The target, citrate lyase holo-[acyl-carrier protein] synthase from Cohaesibacter: MKEPCWTDGPEVALKDMLLARERRVRRREDGLAHYRMPTITFSVVMPGPVKLCPMSELLAKEAERAVHEKLSAKGWENHMLWSQNASTGPEALFAVASEAEKLKKAMVELEERHPLGRLWDLDVHGADGRAVSRRDIGMAPRRCLICDQPAHACARSRTHEIGDIIRAMEERMRSYLEK

The starting design, a 76-residue minibinder: DPDDGSFYDSPEYRRKAEERIDRILELLDDEQQKIVSEYYGHLSEDEFKAFILSMLSDPEEAVELERHLSFPDRYR

The two are predicted to dock like this:
């Protein structure tokens, strides 16, 4: 009775997700034109047709807190340009007065070391509008949540059932909340 | 004009964006679309672009797909 339905929410189609992705790109480009700073685009790493649910909303809230804390600790001026919990999932956009590679390193540190960080996508673009990859800063590609293979390789081979990936996410979130 | 998000929710933008997205979908067969749909969101943005591009064997189609994913036309 008190257990929330963590993954309950509207189902969305691929076309909806691609539209949401294009809107994210456009908003980032407009924000870059105004601020001329590196940017962070945030979204939740969540497979399957449900993108907005109690779990993803919690993950987004904790990500916003963690990003703000990290940027403040670095002393970097920042602006949140966009934040929305649409049916296609939570997303946010930040402009940050920092060097792009240093910003990327800080975001990868969050993704790898924060208890929930493996469930976040903190995408960094430089003031020139170019994405900064993990390879650009000498870091390994993101690993699958369940195994130690690159995430895209696991997705291509369909190594894990979607339900198993979602259960692994729920377990990580439950463990975080119990602390 | 500052990006407050209202333009990108407009019917005018939506119609044009859907046309571009339909071209992306046309480059994928039914099985590829199913795979992408199942794993969309499991991958970061860079991982997703690499993943979906890797599904195409025709270099001309891959170039076309990358164009739609990376540099969509503005105000077309």
């Amino acid at each position: 009775m008190k257990e929330p339905c963590w993954t309950d929410g509207p189902e969305v189609a691929l076309k909806d997700m691609l539209l949401a992705r294009e809107r994210r790109v456009r908003r980032r480009e407009d924000g870059l034109a105004h601020y001329r700073m590196p940017t962070i685009t945030f979204s939740v790493v969540m497979p399957g047709p449900v993108k907005l649910c109690p779990m993803s909303e919690l993950l987004a809230k904790e990500a916003e807190r963690a990003v703000h804390e990290k940027l403040s600790a670095k002393g970097w001026e920042n602006h949140m340009l966009w934040s929305q919990n649409a049916s296609t999932g939570p997303e946010a956009l930040f402009a940050v007065a920092s060097e792009a590679e240093k910003l990327k390193k800080a975001m990868v540190e969050l993704e790898e070391r924060h208890p929930l960080g493996r469930l976040w996508d903190l995408d960094v673009h430089g003031a020139d509008g170019r994405a900064v990859s993990r390879r650009d800063i000498g870091m390994a590609p993101r690993r699958c949540l369940i195994c130690d293979q690159p995430a895209h390789a696991c997705a291509r081979s369909r190594t894990h059932e979607i339900g198993d990936i979602i259960r692994a996410m729920e377990e990580r979130m439950r463990s975080y909340l119990e602390k | 004009d500052p990006d407050d998000g209202s333009f990108y929710d407009s019917p005018e933008y939506r119609r044009k964006a859907e046309e571009r997205i339909d071209r992306i979908l046309e480059l994928l067969d039914d099985e590829q679309q199913k795979i992408v749909s199942e794993y969309y969101g499991h991958l970061s943005e860079d991982e997703f672009k690499a993943f979906i591009l890797s599904m195409l064997s025709d270099p001309e189609e891959a170039v076309e797909l990358e164009r739609h994913l990376s540099f969509p036309d503005r105000y077309r």

The site includes a target helix where hydrophobic Leu14, Leu18 and Leu19 lie among charged Lys15, Arg21 and Glu22, a loop from Val45 to Lys51, and a patch around Ala155, Arg158 and Ile162. All structures and binding outcomes here come from computation, not measurement. Substitutions are always in the binder, and the residues they touch are the target's.

What follows from p.Ala17Asn and p.Leu25Ile in helix 1, where alanine grazes Leu19 and Glu22 and leucine rests on Leu14, Lys15 and Leu18? Predicted binding is about the same, so the starting design stays. Asparagine reaches Glu22 while isoleucine loses Leu14, perhaps an even trade.

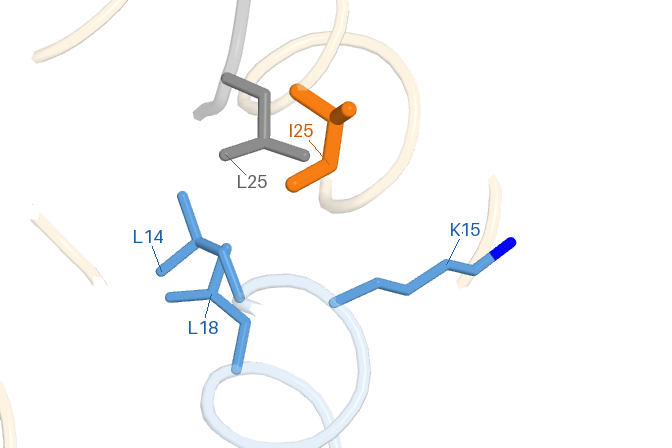
Position 25 in p.Leu25Ile, with the old side chain gray, the new one orange, and target Leu14, Lys15 and Leu18 blue. Throughout, dashed lines are the polar contacts of just the one model drawn; the text follows the consensus of the predictions, so the two can differ.

Binder loop residue Tyr8 touches Arg23, Arg26, Arg27 and Asp30, while Ile35 in helix 2 meets Arg158: what do p.Tyr8Arg and p.Ile35Thr do? The prediction hardly moves. Threonine keeps Arg158, but arginine only brushes Arg26, suggesting that the tyrosine's contacts are dispensable.

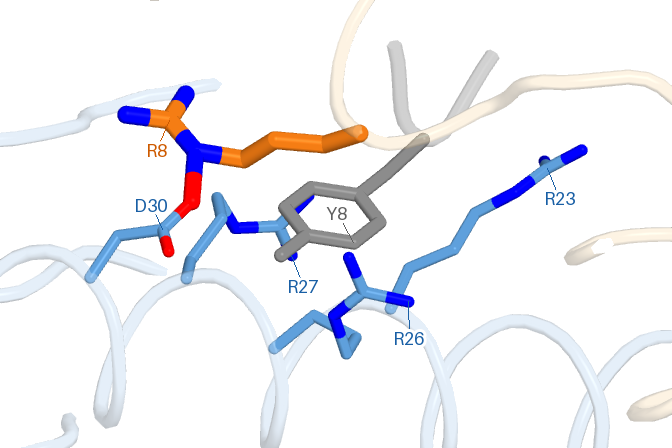
p.Tyr8Arg beside target Arg23, Arg26, Arg27 and Asp30.

What about p.His42Met, at a loop histidine touching Pro47, Ile165 and Arg142, with p.Glu45Asp, at a helix 3 glutamate contacting Arg21 and Asp121? This candidate is a better predicted binder, and both substitutions carry forward. Methionine adds Ala155, while aspartate keeps only the Arg21 salt bridge. A flexible nonpolar chain plausibly suits the hydrophobic surroundings of position 42, though neither substitution is tested alone.

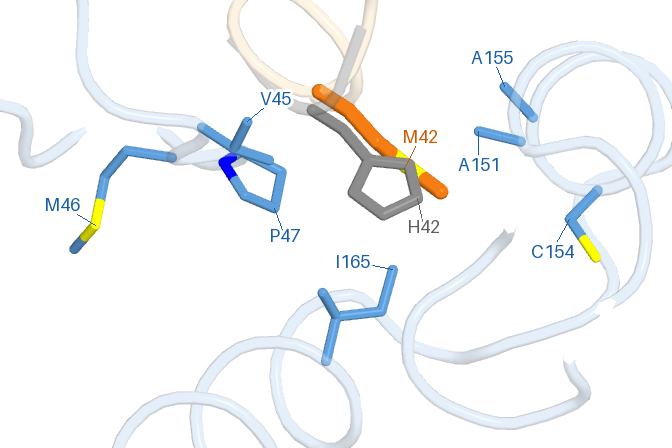
p.His42Met among target Pro47, Ala155 and Ile165.

In the binder, Glu18 leans on Lys15, and Tyr39 in helix 2 lies against Ala155, Arg158 and Ile162 while hydrogen-bonding to the His160 backbone. How do p.Glu18Asp and p.Tyr39Phe fare? The candidate is predicted to bind more weakly than the best design so far. Phenylalanine preserves the packing but has no hydroxyl to offer, and aspartate falls short of Lys15. Either loss could matter.

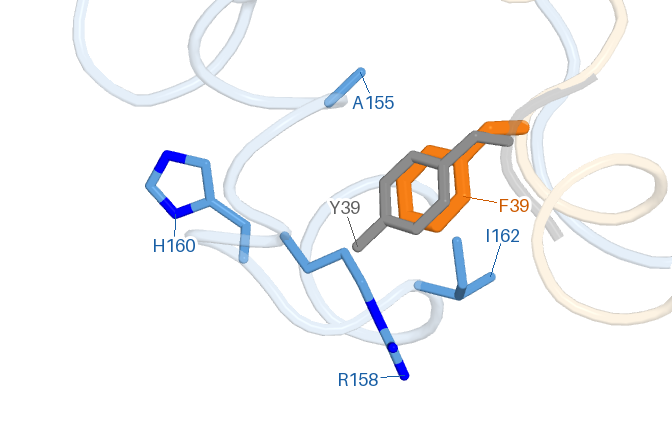
p.Tyr39Phe with target Ala155, Arg158, His160 and Ile162.

What if p.Ile35Thr, beside Arg158, accompanies p.Tyr40Gly, at a loop tyrosine hydrogen-bonded to Met17, Arg24 and Lys51? Predicted binding holds level. Glycine makes no lasting contact, while threonine gains a hydrogen bond to Arg158 that may compensate.

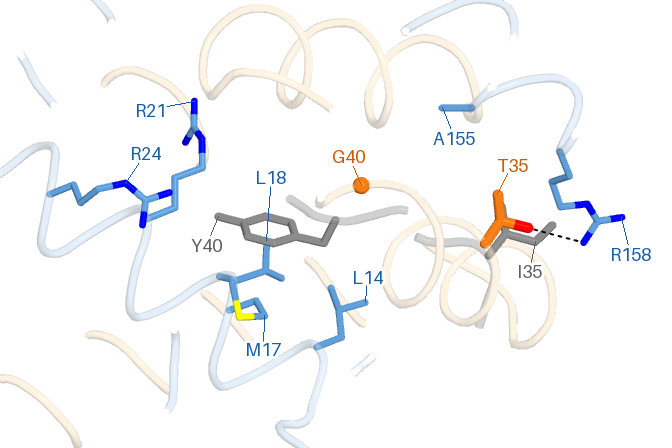
p.Tyr40Gly and p.Ile35Thr with target Met17, Arg24 and Arg158.

And if that tyrosine changes by p.Tyr40Glu, while p.Asp45Glu lengthens the acid paired with Arg21? Again the prediction is essentially unchanged. Position 45 keeps its salt bridge, and the binder's Glu40 forms others with Arg21 and Lys51. Charge pairing may stand in for the tyrosine's hydrogen bonds.

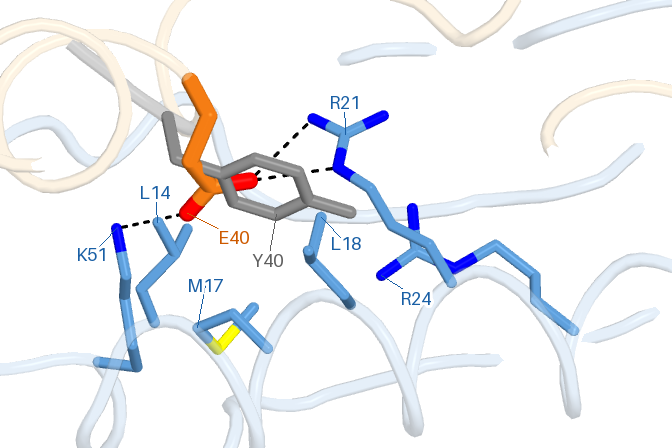
p.Tyr40Glu near target Met17, Arg21 and Lys51.

How does the design respond to p.Asp4Met, at a loop position without a stable partner, and p.Ile21Gln, where helix 1 sits on Lys15, Leu18 and Leu19? It becomes a poorer predicted binder. Methionine finds Asp30, and glutamine keeps the old neighbours while bonding to Glu22. Placing an amide against leucines may cost more than that bond repays, though contacts with target Arg27 also disappear.

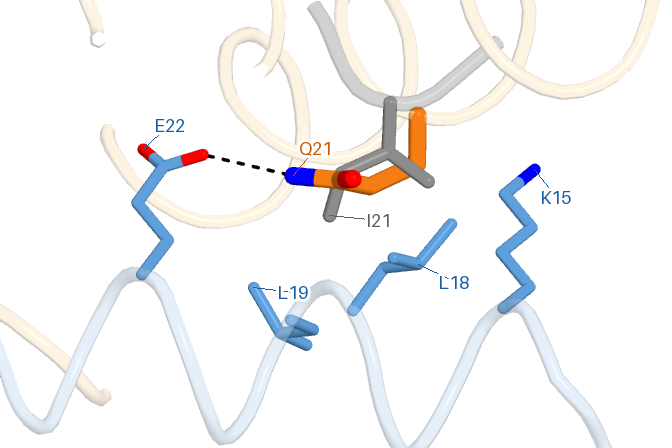
p.Ile21Gln against target Lys15, Leu18, Leu19 and Glu22.

Target Arg21 faces a like charge from binder Lys49 in helix 3 and shares a backbone hydrogen bond with binder Leu69 in helix 4. What comes of p.Lys49Ile and p.Leu69Ala? Weaker binding is predicted. Isoleucine settles against Arg21, but alanine scarcely reaches it. Losing backbone bonds here and elsewhere may outweigh the relief from repulsion.

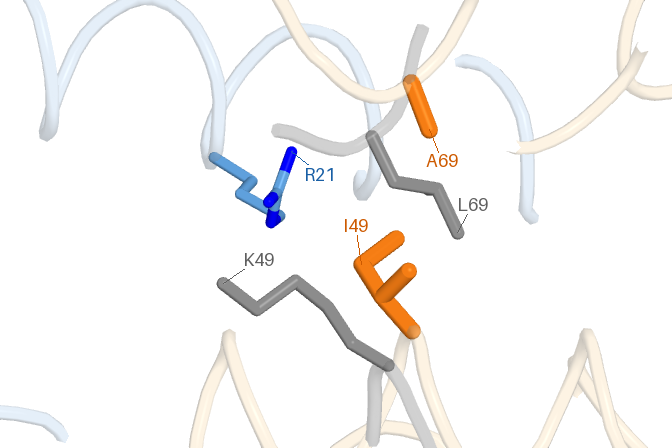
p.Lys49Ile and p.Leu69Ala around target Arg21.

What happens when that leucine by Arg21 grows through p.Leu69Phe, and p.Ile35Ala shrinks the side chain on Arg158? The result is a poorer predicted binder. Phenylalanine touches Arg21 without the backbone bond, and alanine nearly lets go of Arg158. Both replacements of binder Leu69 lose that bond, which hints at its value without isolating it.

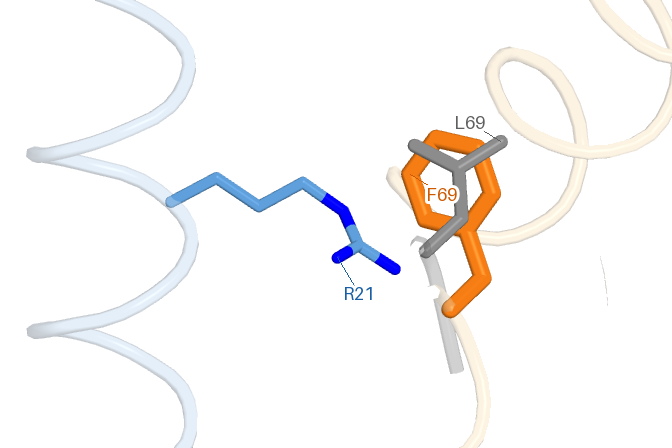
p.Leu69Phe next to target Arg21.

Where does p.Ile35Val, again at Arg158, lead when joined by p.Tyr39Phe, at the tyrosine bonded to His160? This candidate is predicted to bind more weakly. Both positions retain their packing, but the hydrogen bond goes. With two phenylalanine candidates falling behind, the missing hydroxyl is the likelier cause.

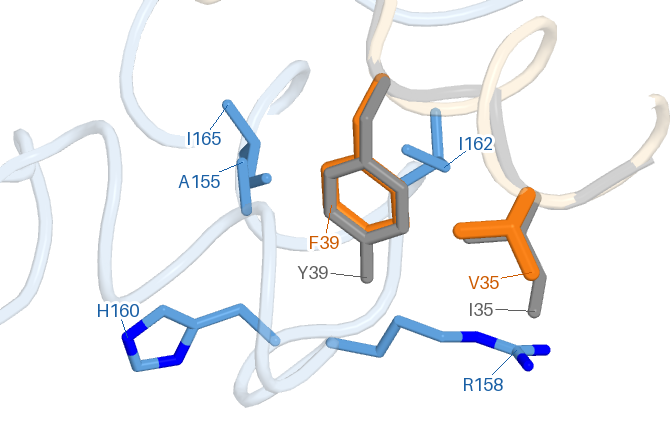
p.Tyr39Phe and p.Ile35Val near target Arg158, His160 and Ile162.

Binder Arg20 in helix 1 pairs with Glu22 near Arg26, and binder loop residue Phe71 covers Glu22, Val25 and Arg26. What do p.Arg20Lys and p.Phe71Leu bring? Predicted binding weakens. Lysine maintains the salt bridge, whereas leucine holds only Val25, so the ring's broad surface may be what is missed.

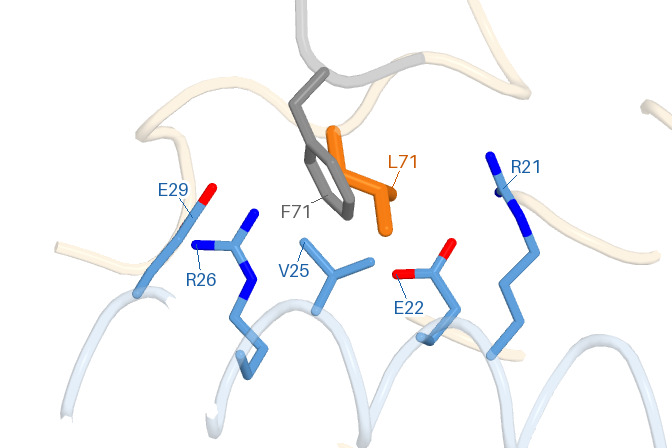
p.Phe71Leu over target Glu22, Val25 and Arg26.

How about p.Tyr8Ala, at the ring lying on Arg23, Arg26, Arg27 and Asp30, with p.Ser44Arg, at a loop serine skimming Asp121, Asp123 and Arg142? There is little predicted difference. Alanine disengages, and arginine forms salt bridges to Glu111 and Asp121 but approaches Lys104, Arg134 and Arg142. Attraction and repulsion may cancel.

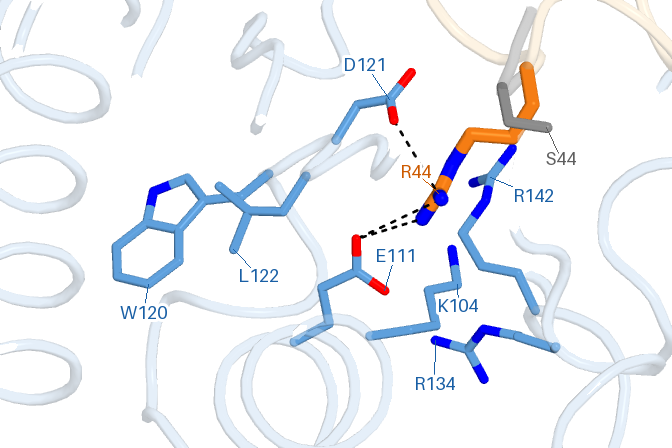
p.Ser44Arg amid target Lys104, Glu111, Asp121, Arg134 and Arg142.

What results from p.Tyr39Gln, at the tyrosine contacting Ala155, Arg158, His160 and Ile162, plus p.Ser54Tyr, at a helix 3 serine just reaching Arg156? The pair makes a poorer predicted binder. The new tyrosine lies on Arg156, but glutamine retains only Ala155, again suggesting that this patch prefers tyrosine at position 39.

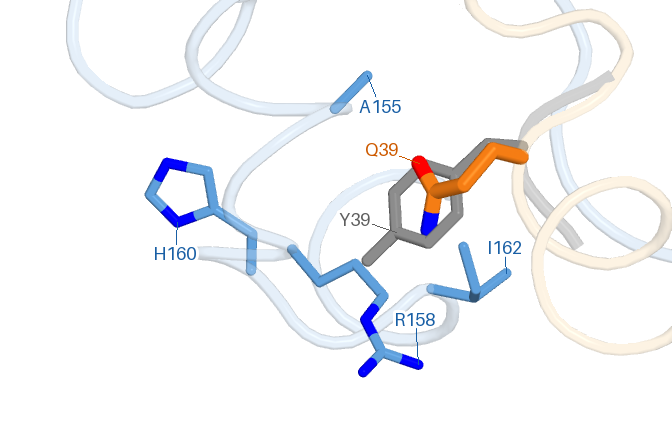
p.Tyr39Gln facing target Ala155, Arg158, His160 and Ile162.

Binder Arg14 in helix 1 pairs with Asp16, touches Leu19 and sits near Arg23, while binder Ser37 in helix 2 grazes Leu14 and Gly48. What do p.Arg14Asp and p.Ser37Val yield? The candidate is predicted to bind more tightly and becomes the best design so far. Aspartate has no steady partner, while valine nestles against Ala13 and Leu14 and gains a backbone hydrogen bond with Lys51. Added nonpolar contact, reduced repulsion from Arg23, or both could be responsible.

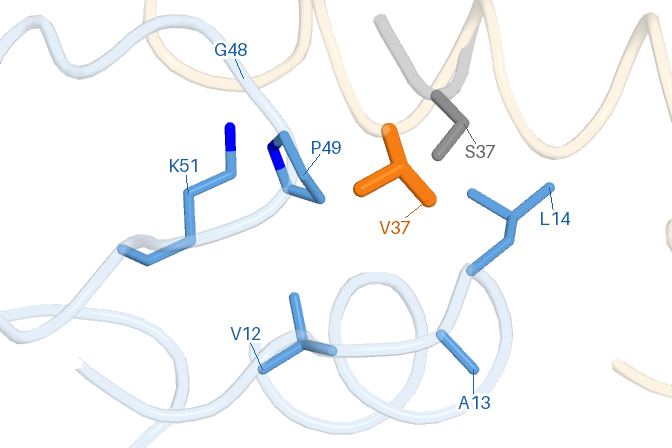
p.Ser37Val beside target Ala13, Leu14 and Lys51.

From this new design, what is the effect of p.Ile24Val, where helix 1 now meets Leu18, and p.Ser54Glu, at the fringe of Arg156? Predicted binding is much the same, and neither is kept. Valine still reaches Leu18, and glutamate forms a salt bridge with Arg156 that may only repay the cost of shedding water.

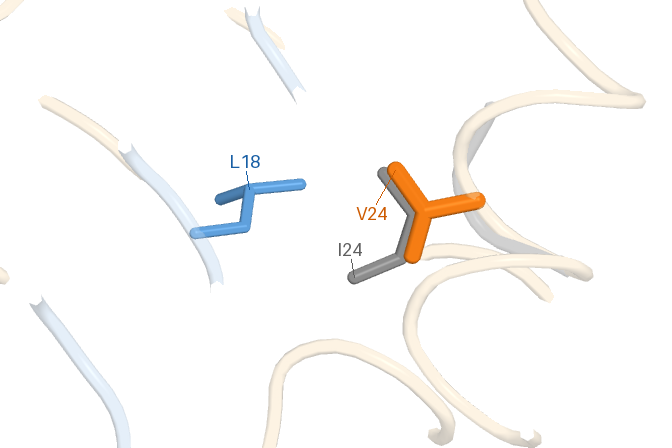
p.Ile24Val against target Leu18.

How do p.Val36Tyr, where helix 2 rests on Leu14, and p.Phe51Val, where helix 3 covers Ala155 and Arg156, turn out? This is a far poorer predicted binder. Tyrosine extends to Leu18, binder Phe48 loses that same leucine, and the new valine gives up Ala155. Crowding at one position and a gap at the other are plausible, but cannot be separated.

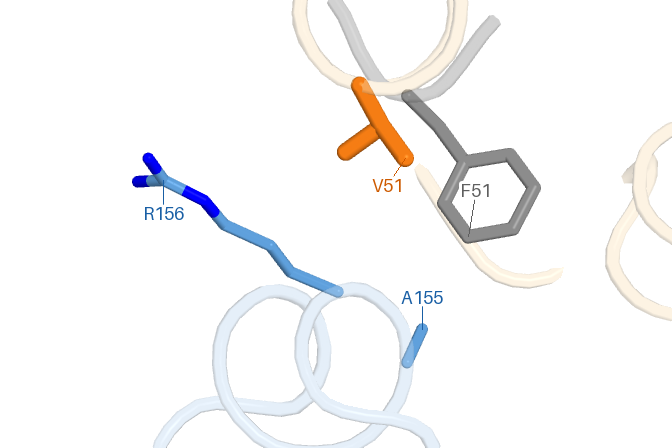
p.Phe51Val with target Ala155 and Arg156.

The best design overall carries p.Arg14Asp, p.Ser37Val, p.His42Met and p.Glu45Asp: DPDDGSFYDSPEYDRKAEERIDRILELLDDEQQKIVVEYYGMLSDDEFKAFILSMLSDPEEAVELERHLSFPDRYR

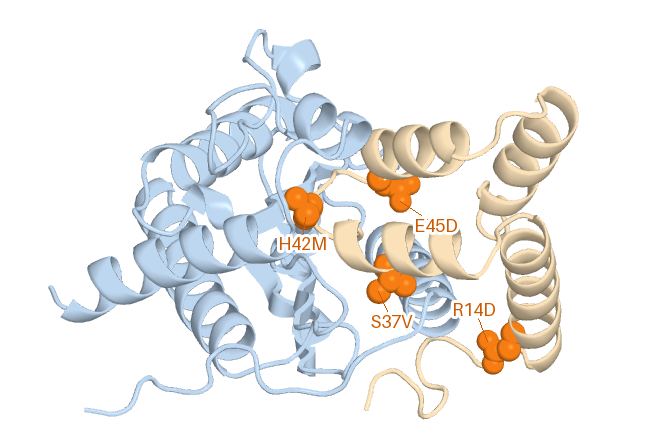
The final complex, with the target pale blue, the binder pale orange, and side chains that differ from the start as orange spheres.

The predictions favor a binder that covers the target's Leu14, Leu18 and Leu19 with nonpolar side chains, here Ile21, Val36, Val37 and Phe48. They favor methionine at binder position 42 against Pro47 and Ile165, tyrosine at 39 and phenylalanine at 51 over Ala155, and phenylalanine at 71 by Val25. Target Arg21 is met by an acid of either length at 45 and a backbone bond with binder Leu69. Binder positions 8 and 40 appear tolerant, and extra salt bridges bring no clear predicted gain.

The predictions argue against a polar residue at 21, replacing Tyr39 or Leu69, shrinking the ring at 71, and especially combining a bulky 36 with a small 51. Because substitutions come in pairs, each preference at a single position remains an inference.